A binder at this site has to cover a helical surface where nonpolar side chains lie among amides and charged groups, burying the former without leaving the latter short of partners. The target was a lysozyme inhibitor LprI family protein from Collimonas sp., and the binder was a nanobody, with residues numbered sequentially along each chain. All structures and binding effects described here were predicted computationally, and none is an experimental finding.

Target sequence: MFKVGVAVVIAVLFFHANSFADDGKSFTKQFYICEKKADAVTPEILDCVSQEFTKQDVRLNKAYRDLLSKLPQEKAEELRKVQRAWLGYVQAKCSFLYDGHELSGQEDRVAANYCSIQERAERATDLELLSNRF

Starting nanobody: EVQLVESGGGLVQAGGSLRLFCAASGFTVSDNTIAWLRQAPGKRREWVALIDSLGLTAYADSVKDRFTISRDNAKNTVSLQMNSLKPEDTAIYFCARKVAFDYDLWGQGTQVTVSS

This is the structural model for those sequences.
Amino acid sequence: MFKVGVAVVIAVLFFHANSFADDGKSFTKQFYICEKKADAVTPEILDCVSQEFTKQDVRLNKAYRDLLSKLPQEKAEELRKVQRAWLGYVQAKCSFLYDGHELSGQEDRVAANYCSIQERAERATDLELLSNRF
Amino acid sequence: EVQLVESGGGLVQAGGSLRLFCAASGFTVSDNTIAWLRQAPGKRREWVALIDSLGLTAYADSVKDRFTISRDNAKNTVSLQMNSLKPEDTAIYFCARKVAFDYDLWGQGTQVTVSS
């Protein structure tokens, strides 16, 4: 039985996730507190990610709507097209990380979920910065 | 009480069309990402389409240009219009609420059977 291998794989994922956390406060303080408390336990990490996703999705939606409200109709439609393309890209990218390998399925699941919150946080920042120019 | 309920499944000939519905209760579909997934016999469940809280949509390559996901905020429902159906589309279809890259709420599923 390869129970030890699963534990090692989980520890590698947390090390990689911590590298993202060290790149200048991409997520809320509550997320990092939650992640530390989870202590490499995959279901608890995924719960932390779920909570952070909700916050980053609300943030992204607000940034998008605020920017749309500042744009003339033609530019607003262009932004809608860009955002649709962005959503398709994120779905494809994060799905690529969730490849469903039998021995590393939990690792892939964590990576894909982390991908989802990272992409949303970065996009929200982009839209917030653009909104400030109008 | 939070739930999703699918309806509209059935038997249809290849080349035909079918429309599935997903009714939500206990939460608002327009505040969430709702996805359709399907599972054919002996195969893993696969993602089909999604509509996010902004109304933006994305599709799996296998159904792109044949299937359309849409949302009715007044009825609190999401639907999947399936055109040009193929026997390969035969599956149990589920709607689910997506949070990040996980699904935290599932409907019971509705059977779609496409005969040649």
């Amino acid at each position: 039985m390869f129970k030890v291998g699963v534990a090692v794989v989980i520890a590698v994922l947390f090390f990689h996730a911590n590298s993202f956390a060290d790149d200048g406060k991409s997520f809320t303080k509550q997320f990092y507190i939650c992640e530390k408390k989870a202590d490499a336990v995959t279901p608890e990490i995924l719960d932390c990610v779920s909570q952070e996703f909700t916050k980053q999705d609300v943030r992204l939606n607000k940034a998008y709507r605020d920017l749309l409200s500042k744009l003339p109709q033609e530019k607003a439609e262009e932004l809608r097209k860009v955002q649709r393309a962005w959503l398709g890209y994120v779905q494809a990218k994060c799905s690529f990380l969730y490849d469903g390998h039998e021995l590393s399925g939990q690792e892939d699941r964590v990576a894909a979920n982390y991908c989802s919150i990272q992409e949303r946080a970065e996009r929200a920042t982009d839209l917030e910065l653009l909104s400030n120019r109008f | 009480e939070v739930q999703l309920v699918e309806s509209g499944g059935g038997l249809v000939q290849a080349g035909g069309s079918l429309r599935l519905f997903c009714a939500a209760s206990g939460f608002t579909v327009s505040d969430n990402t709702i996805a359709w997934l399907r599972q054919a016999p002996g195969k893993r469940r696969e993602w089909v389409a999604l509509i996010d809280s902004l109304g933006l949509t994305a599709y799996a390559d296998s159904v792109k240009d044949r299937f359309t996901i849409s949302r009715d905020n007044a009825k609190n429902t999401v639907s999947l219009q399936m055109n040009s159906l193929k026997p390969e589309d035969t599956a149990i279809y589920f709607c689910a609420r997506k949070v990040a890259f996980d699904y935290d709420l599932w409907g019971q599923g509705t059977q779609v059977t496409v005969s040649s």

The starting design served as the initial running best. The first mutant put tyrosine in place of Leu50 and phenylalanine in place of Thr57, and the modelled interaction got weaker. In the binder's CDR2, Leu50 had rested against target Leu87 and Gln91, while Thr57 only grazed Leu87. The mutant could not be placed reliably, so crowding by the new rings was only a possible explanation.

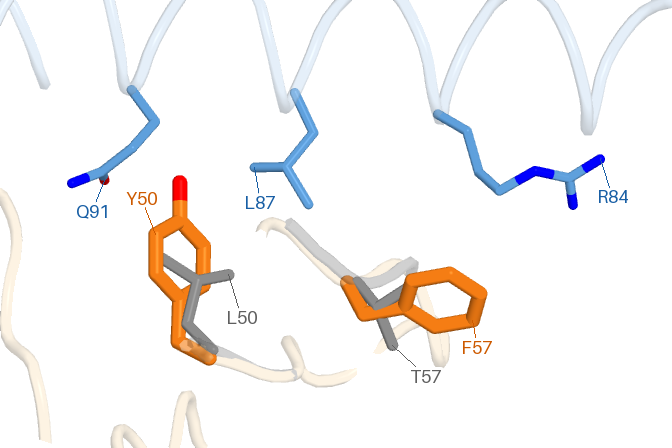
Tyrosine in place of Leu50 and phenylalanine in place of Thr57, overlaid on the earlier pose near target Arg84, Leu87 and Gln91, with old side chains gray, new ones orange and target residues blue. Dashes in these pictures mark polar contacts in a single prediction; the text counts only contacts that most of the models share.

Leucine in place of Ala100 weakened the modelled interaction. This CDR3 alanine had sat against target Phe53. A larger aliphatic group might have covered more of that residue, but no dependable pose emerged, which suggested limited room.

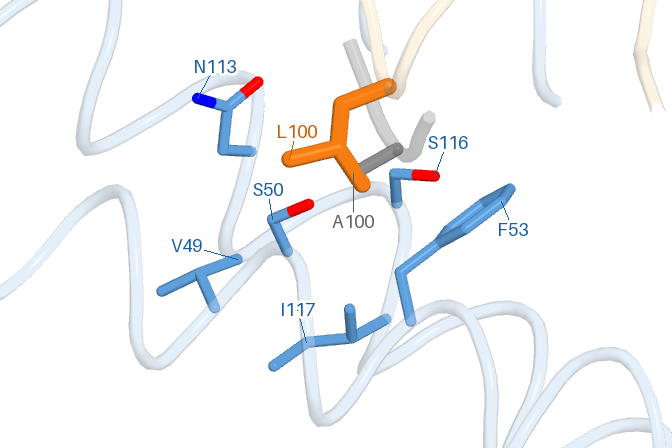
Leucine in place of Ala100, with target Phe53, Asn113, Ser116 and Ile117.

With valine in place of Thr57 and alanine in place of Val99, the modelled interaction was weaker than in the running best. Val99 in CDR3 had leaned on target Ser50 and Phe53, and alanine offered them less surface, while position 57 lost its hydroxyl near target Leu87. The new contacts were uncertain, and the substitutions' effects could not be separated.

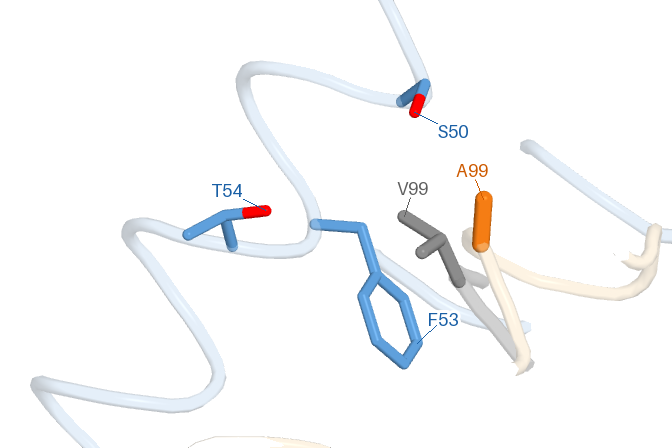
Alanine in place of Val99, beside target Ser50, Phe53 and Thr54.

Phenylalanine in place of Leu56 gave a weaker modelled interaction. The CDR2 leucine had lain along target Gln83 and Arg84, polar residues whose methylene groups can support nonpolar packing. A flat, rigid ring may have fitted them less well, although there was no trustworthy pose to check.

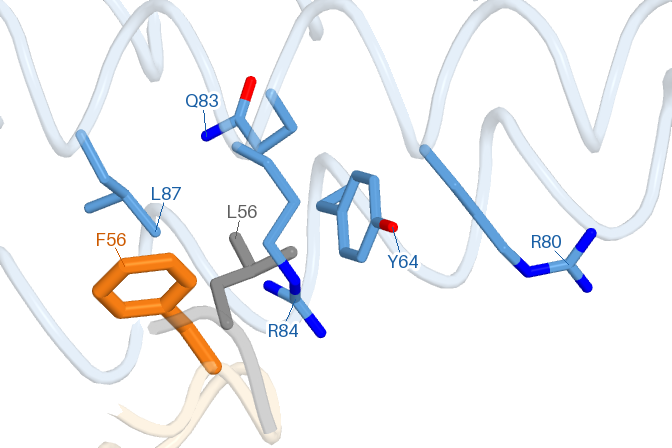
Phenylalanine in place of Leu56, among target Tyr64, Gln83, Arg84 and Leu87.

The next mutant carried isoleucine in place of Phe101 and leucine in place of Asp102, and its modelled interaction was weaker. In CDR3, Phe101 had contacted target Gln91, Cys94, Ser95, Tyr98, Ala112 and Asn113, with a backbone hydrogen bond to Asn113. Binder Asp102 had formed a salt bridge with target Arg109 and a hydrogen bond to Asn113. A leucine side chain can make neither, a plausible cost, but the pose was unresolved and isoleucine may also have contributed.

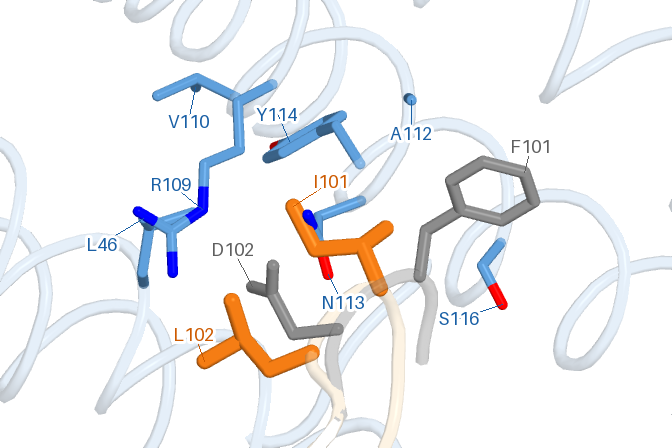
Isoleucine in place of Phe101 and leucine in place of Asp102, overlaid on the earlier pose near target Arg109, Ala112 and Asn113.

Tyrosine in place of Phe101 left the modelled interaction weaker. It added only a hydroxyl to a ring already surrounded by target residues. The extra group may have lacked space or a partner, though the mutant's placement was too uncertain to tell.

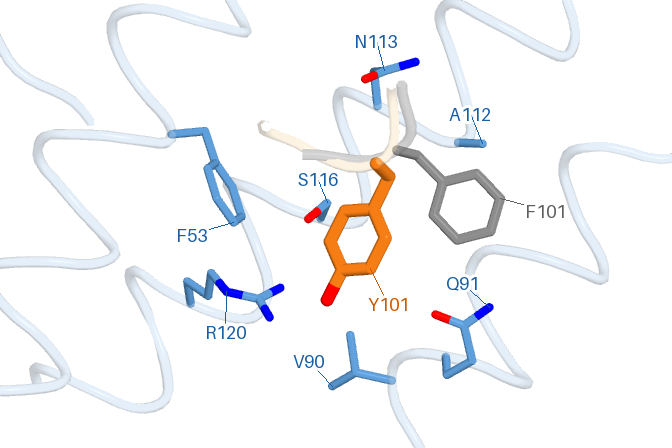
Tyrosine in place of Phe101, superimposed on the earlier pose with target Gln91, Ala112, Asn113 and Ser116.

Valine in place of Asp52, together with tryptophan in place of Ala100, weakened the modelled interaction. Asp52 in CDR2 had touched target Leu87, and Ala100 had met target Phe53, so both substitutions offered more hydrocarbon to nonpolar neighbours. No convincing complex resulted. Tryptophan may have been too bulky, as leucine perhaps was, but its effect was not isolated.

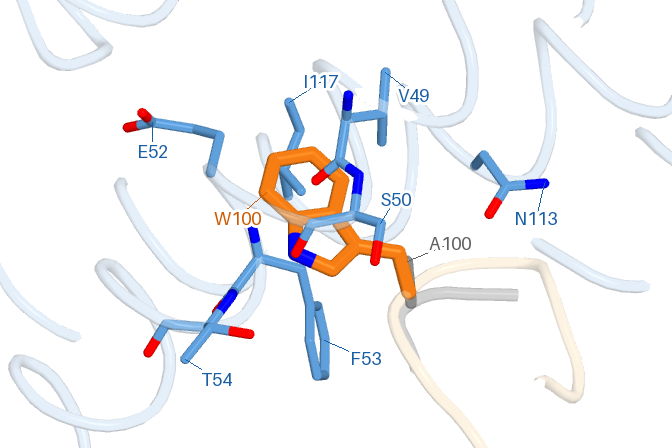
Tryptophan in place of Ala100, overlaid on the earlier pose near target Ser50, Phe53 and Ile117.

For the mutant with arginine in place of Leu54 and serine in place of Phe101, the modelled interaction came out weaker. Leu54 in CDR2 had nestled against target Asn61 and Tyr64, where a long, charged chain may have been unwelcome. Serine replaced the CDR3 ring with a small polar group. Without a reliable pose, neither substitution could be singled out.

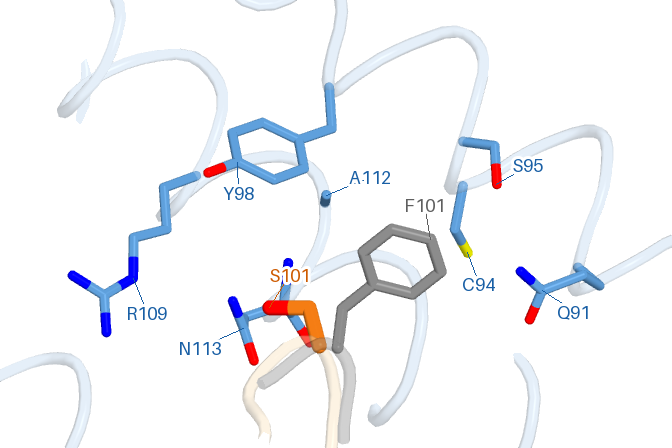
Serine in place of Phe101, laid over the earlier pose among target Gln91, Tyr98, Ala112 and Asn113.

Asparagine in place of Asp52 made the modelled interaction weaker. The substitution kept nearly the same shape while removing a negative charge, and it left the binder without a well-defined position. The aspartate's packing against target Leu87 did not explain why that should matter.

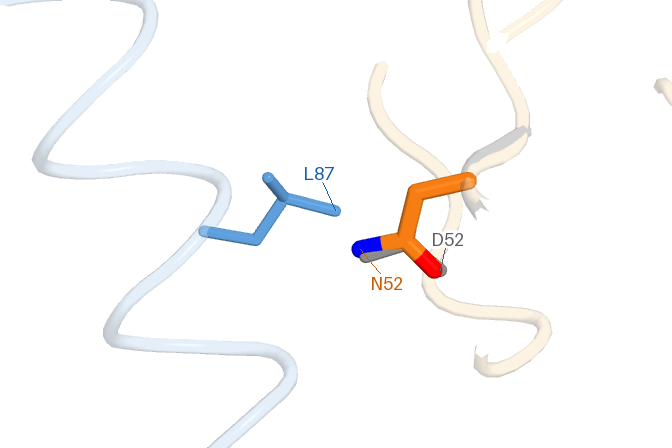
Asparagine in place of Asp52, set on the earlier pose beside target Leu87.

With serine in place of Leu56, the modelled interaction got weaker. A short polar side chain would probably give up much of the leucine's contact with target Gln83 and Arg84, although its placement could not be established. Taken with the phenylalanine mutant, this suggested a preference for a medium-sized aliphatic group.

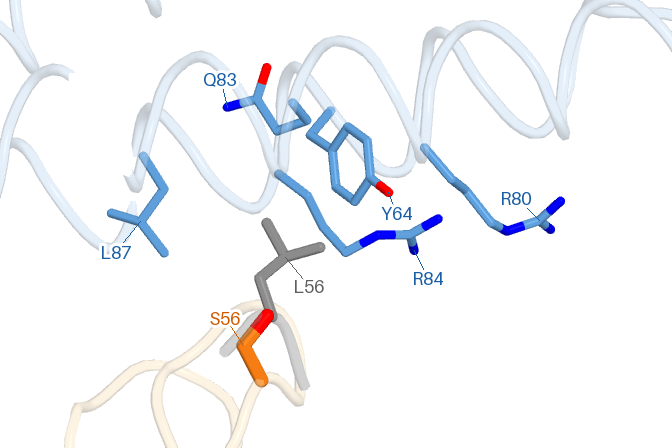
Serine in place of Leu56, near target Tyr64, Gln83, Arg84 and Leu87.

Glycine in place of Ala100 produced a weaker modelled interaction. It removed the methyl group beside target Phe53 and may have loosened CDR3, though the bound arrangement was uncertain. Since larger residues had also fared worse, alanine seemed to match the available space.

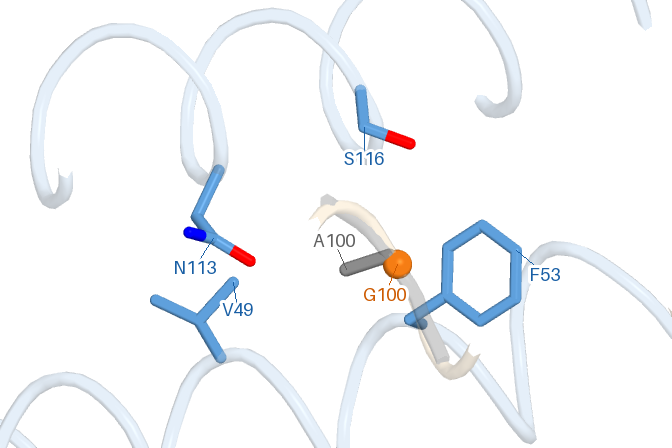
Glycine in place of Ala100, overlaid on the earlier pose with target Val49, Phe53, Asn113 and Ser116.

A mutant combining isoleucine in place of Thr57 with threonine in place of Asp102 had a weaker modelled interaction. Isoleucine added bulk near target Leu87. Threonine at 102 could still form hydrogen bonds but had no charge to pair with target Arg109. Loss of that salt bridge was a reasonable guess, given two substitutions and no settled pose.

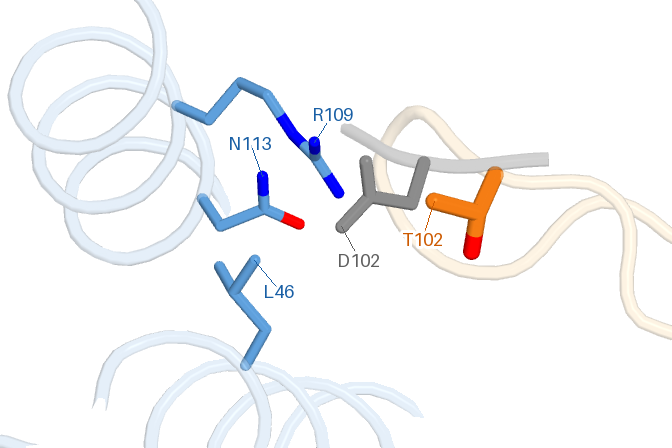
Threonine in place of Asp102, beside target Leu46, Arg109 and Asn113.

Lysine in place of Leu54 and glutamine in place of Leu56 together weakened the modelled interaction. The leucines had supplied nonpolar surface, the first to target Asn61 and Tyr64 and the second to Gln83 and Arg84. Flexible polar chains may have been costlier to bury there, but their contacts remained unknown.

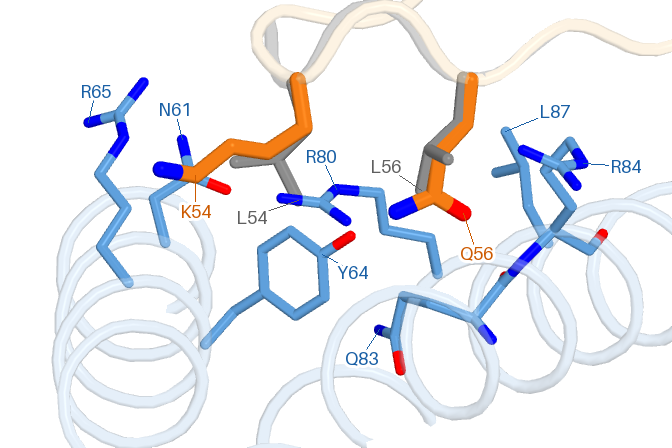
Lysine in place of Leu54 and glutamine in place of Leu56, superimposed on the earlier pose near target Asn61, Tyr64, Gln83 and Arg84.

With threonine in place of Val99 and alanine in place of Phe101, the modelled interaction got much stronger, and this mutant replaced the starting design as the running best. Thr99 only brushed target Ser50 and Phe53, where valine had packed. Ala101 gave up the ring's contacts with target Gln91, Cys94, Ser95 and Tyr98, but stayed against Ala112 and Asn113 and kept the backbone hydrogen bond to Asn113.

Next to it, binder Ala100 gained packing against target Asn113 and a backbone hydrogen bond to Ser116. In CDR2, Leu54 reached target Arg65, while Asp52 lost its packing against target Leu87 and Leu56 against target Arg84. One reading was that removing the ring let the CDR3 backbone settle closer to the target. Neither substitution was tested alone, however, and the earlier isoleucine and serine at 101 had come with other substitutions that may have masked any benefit.

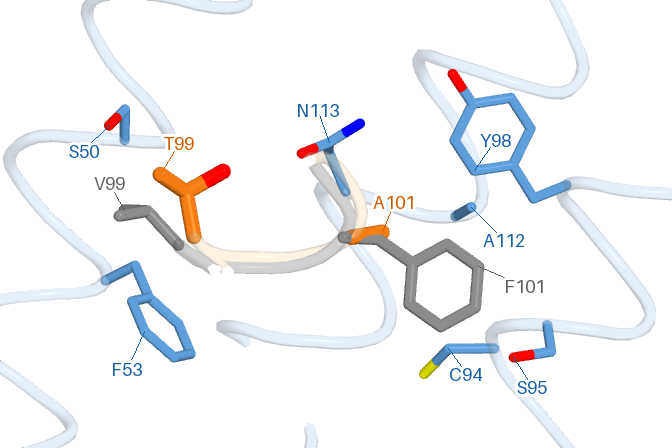
Threonine in place of Val99 and alanine in place of Phe101, with target Ser50, Phe53, Tyr98, Ala112 and Asn113.

On this background, glycine in place of Ala101 and leucine in place of Asp102 made the modelled interaction much weaker. In the running best, Asp102 had packed against target Tyr98 and Arg109, hydrogen-bonded to Tyr98 and Asn113, and held the salt bridge to Arg109. Leucine could not supply those polar bonds, and glycine removed the methyl near target Ala112. Either loss could have mattered, and the mutant had no reliable placement.

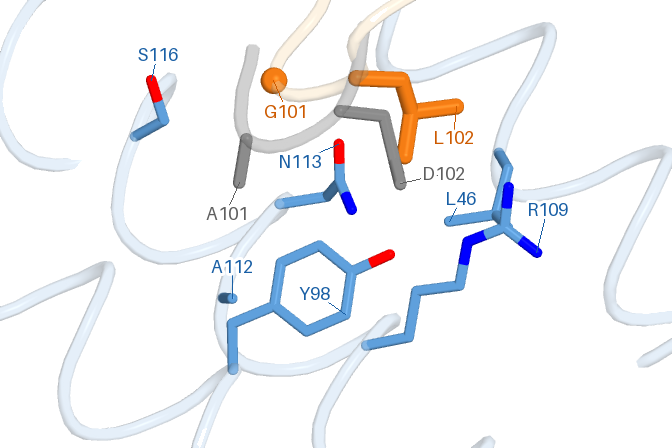
Glycine in place of Ala101 and leucine in place of Asp102, overlaid on the earlier pose near target Tyr98, Arg109, Ala112 and Asn113.

Leucine in place of Lys98 greatly weakened the modelled interaction. This CDR3 lysine had only skimmed target Gln91, and leucine made similarly marginal contact with Gln91 and Phe53. Binder Tyr103 gained a hydrogen bond to target Gln91, while binder Asp102 lost its packing against target Tyr98. These small shifts did not readily explain so large a loss, and the lysine may have helped shape the loop.

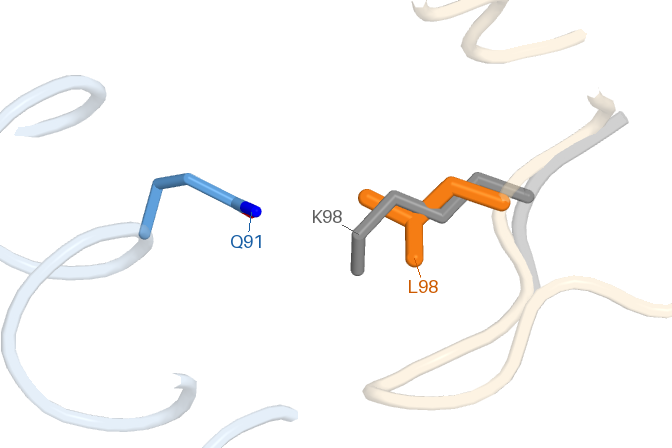
Leucine in place of Lys98, beside target Gln91.

Valine in place of Leu54 strengthened the modelled interaction, and the substitution was kept. Valine still rested against target Asn61 and Tyr64 but no longer reached Arg65. The contacts alone did not explain the gain, though a compact, beta-branched side chain may have provided the useful packing with less flexibility to lose.

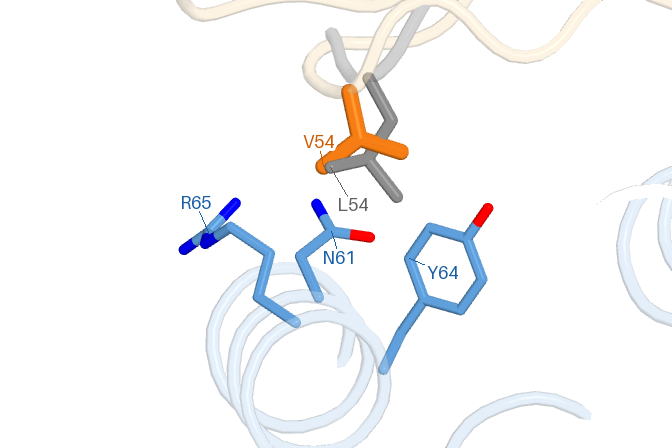
Valine in place of Leu54, with target Asn61, Tyr64 and Arg65.

That mutant was the overall best, with a modelled interaction much stronger than the starting design's. It carried valine in place of Leu54, threonine in place of Val99 and alanine in place of Phe101.

Final nanobody: EVQLVESGGGLVQAGGSLRLFCAASGFTVSDNTIAWLRQAPGKRREWVALIDSVGLTAYADSVKDRFTISRDNAKNTVSLQMNSLKPEDTAIYFCARKTAADYDLWGQGTQVTVSS

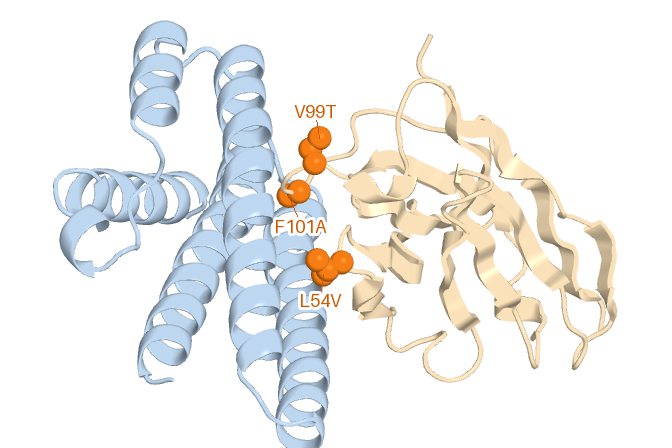
The whole final complex, with the target pale blue, the binder pale orange and the substituted Val54, Thr99 and Ala101 side chains as orange spheres.

The predictions favored a CDR3 with small side chains followed by an acid. Binder Ala100 met target Phe53 and Asn113, Ala101 met Ala112 and Asn113, and they made backbone hydrogen bonds to Ser116 and Asn113, respectively. Binder Asp102 paired with target Arg109 and hydrogen-bonded to Tyr98 and Asn113. Thr99 and Ala101 were supported only as a pair, and Lys98 was worth keeping despite its slight contact.

In CDR2, the predictions favored moderate aliphatic groups: Val54 against target Asn61 and Tyr64, Leu56 against Tyr64, Gln83 and Arg84, and Leu50 against Leu87 and Gln91. Binder Trp47 on target Gln91, Ala58 on Leu87 and the hydrogen bond from Ser53 to Asn61 completed the interface, though none was varied. Single substitutions argued against leucine or glycine at 100, tyrosine at 101, phenylalanine or serine at 56, asparagine at 52 and leucine at 98. Paired substitutions suggested, less firmly, avoiding a positive charge at 54, nonpolar replacements for Thr57 and loss of the acid at 102.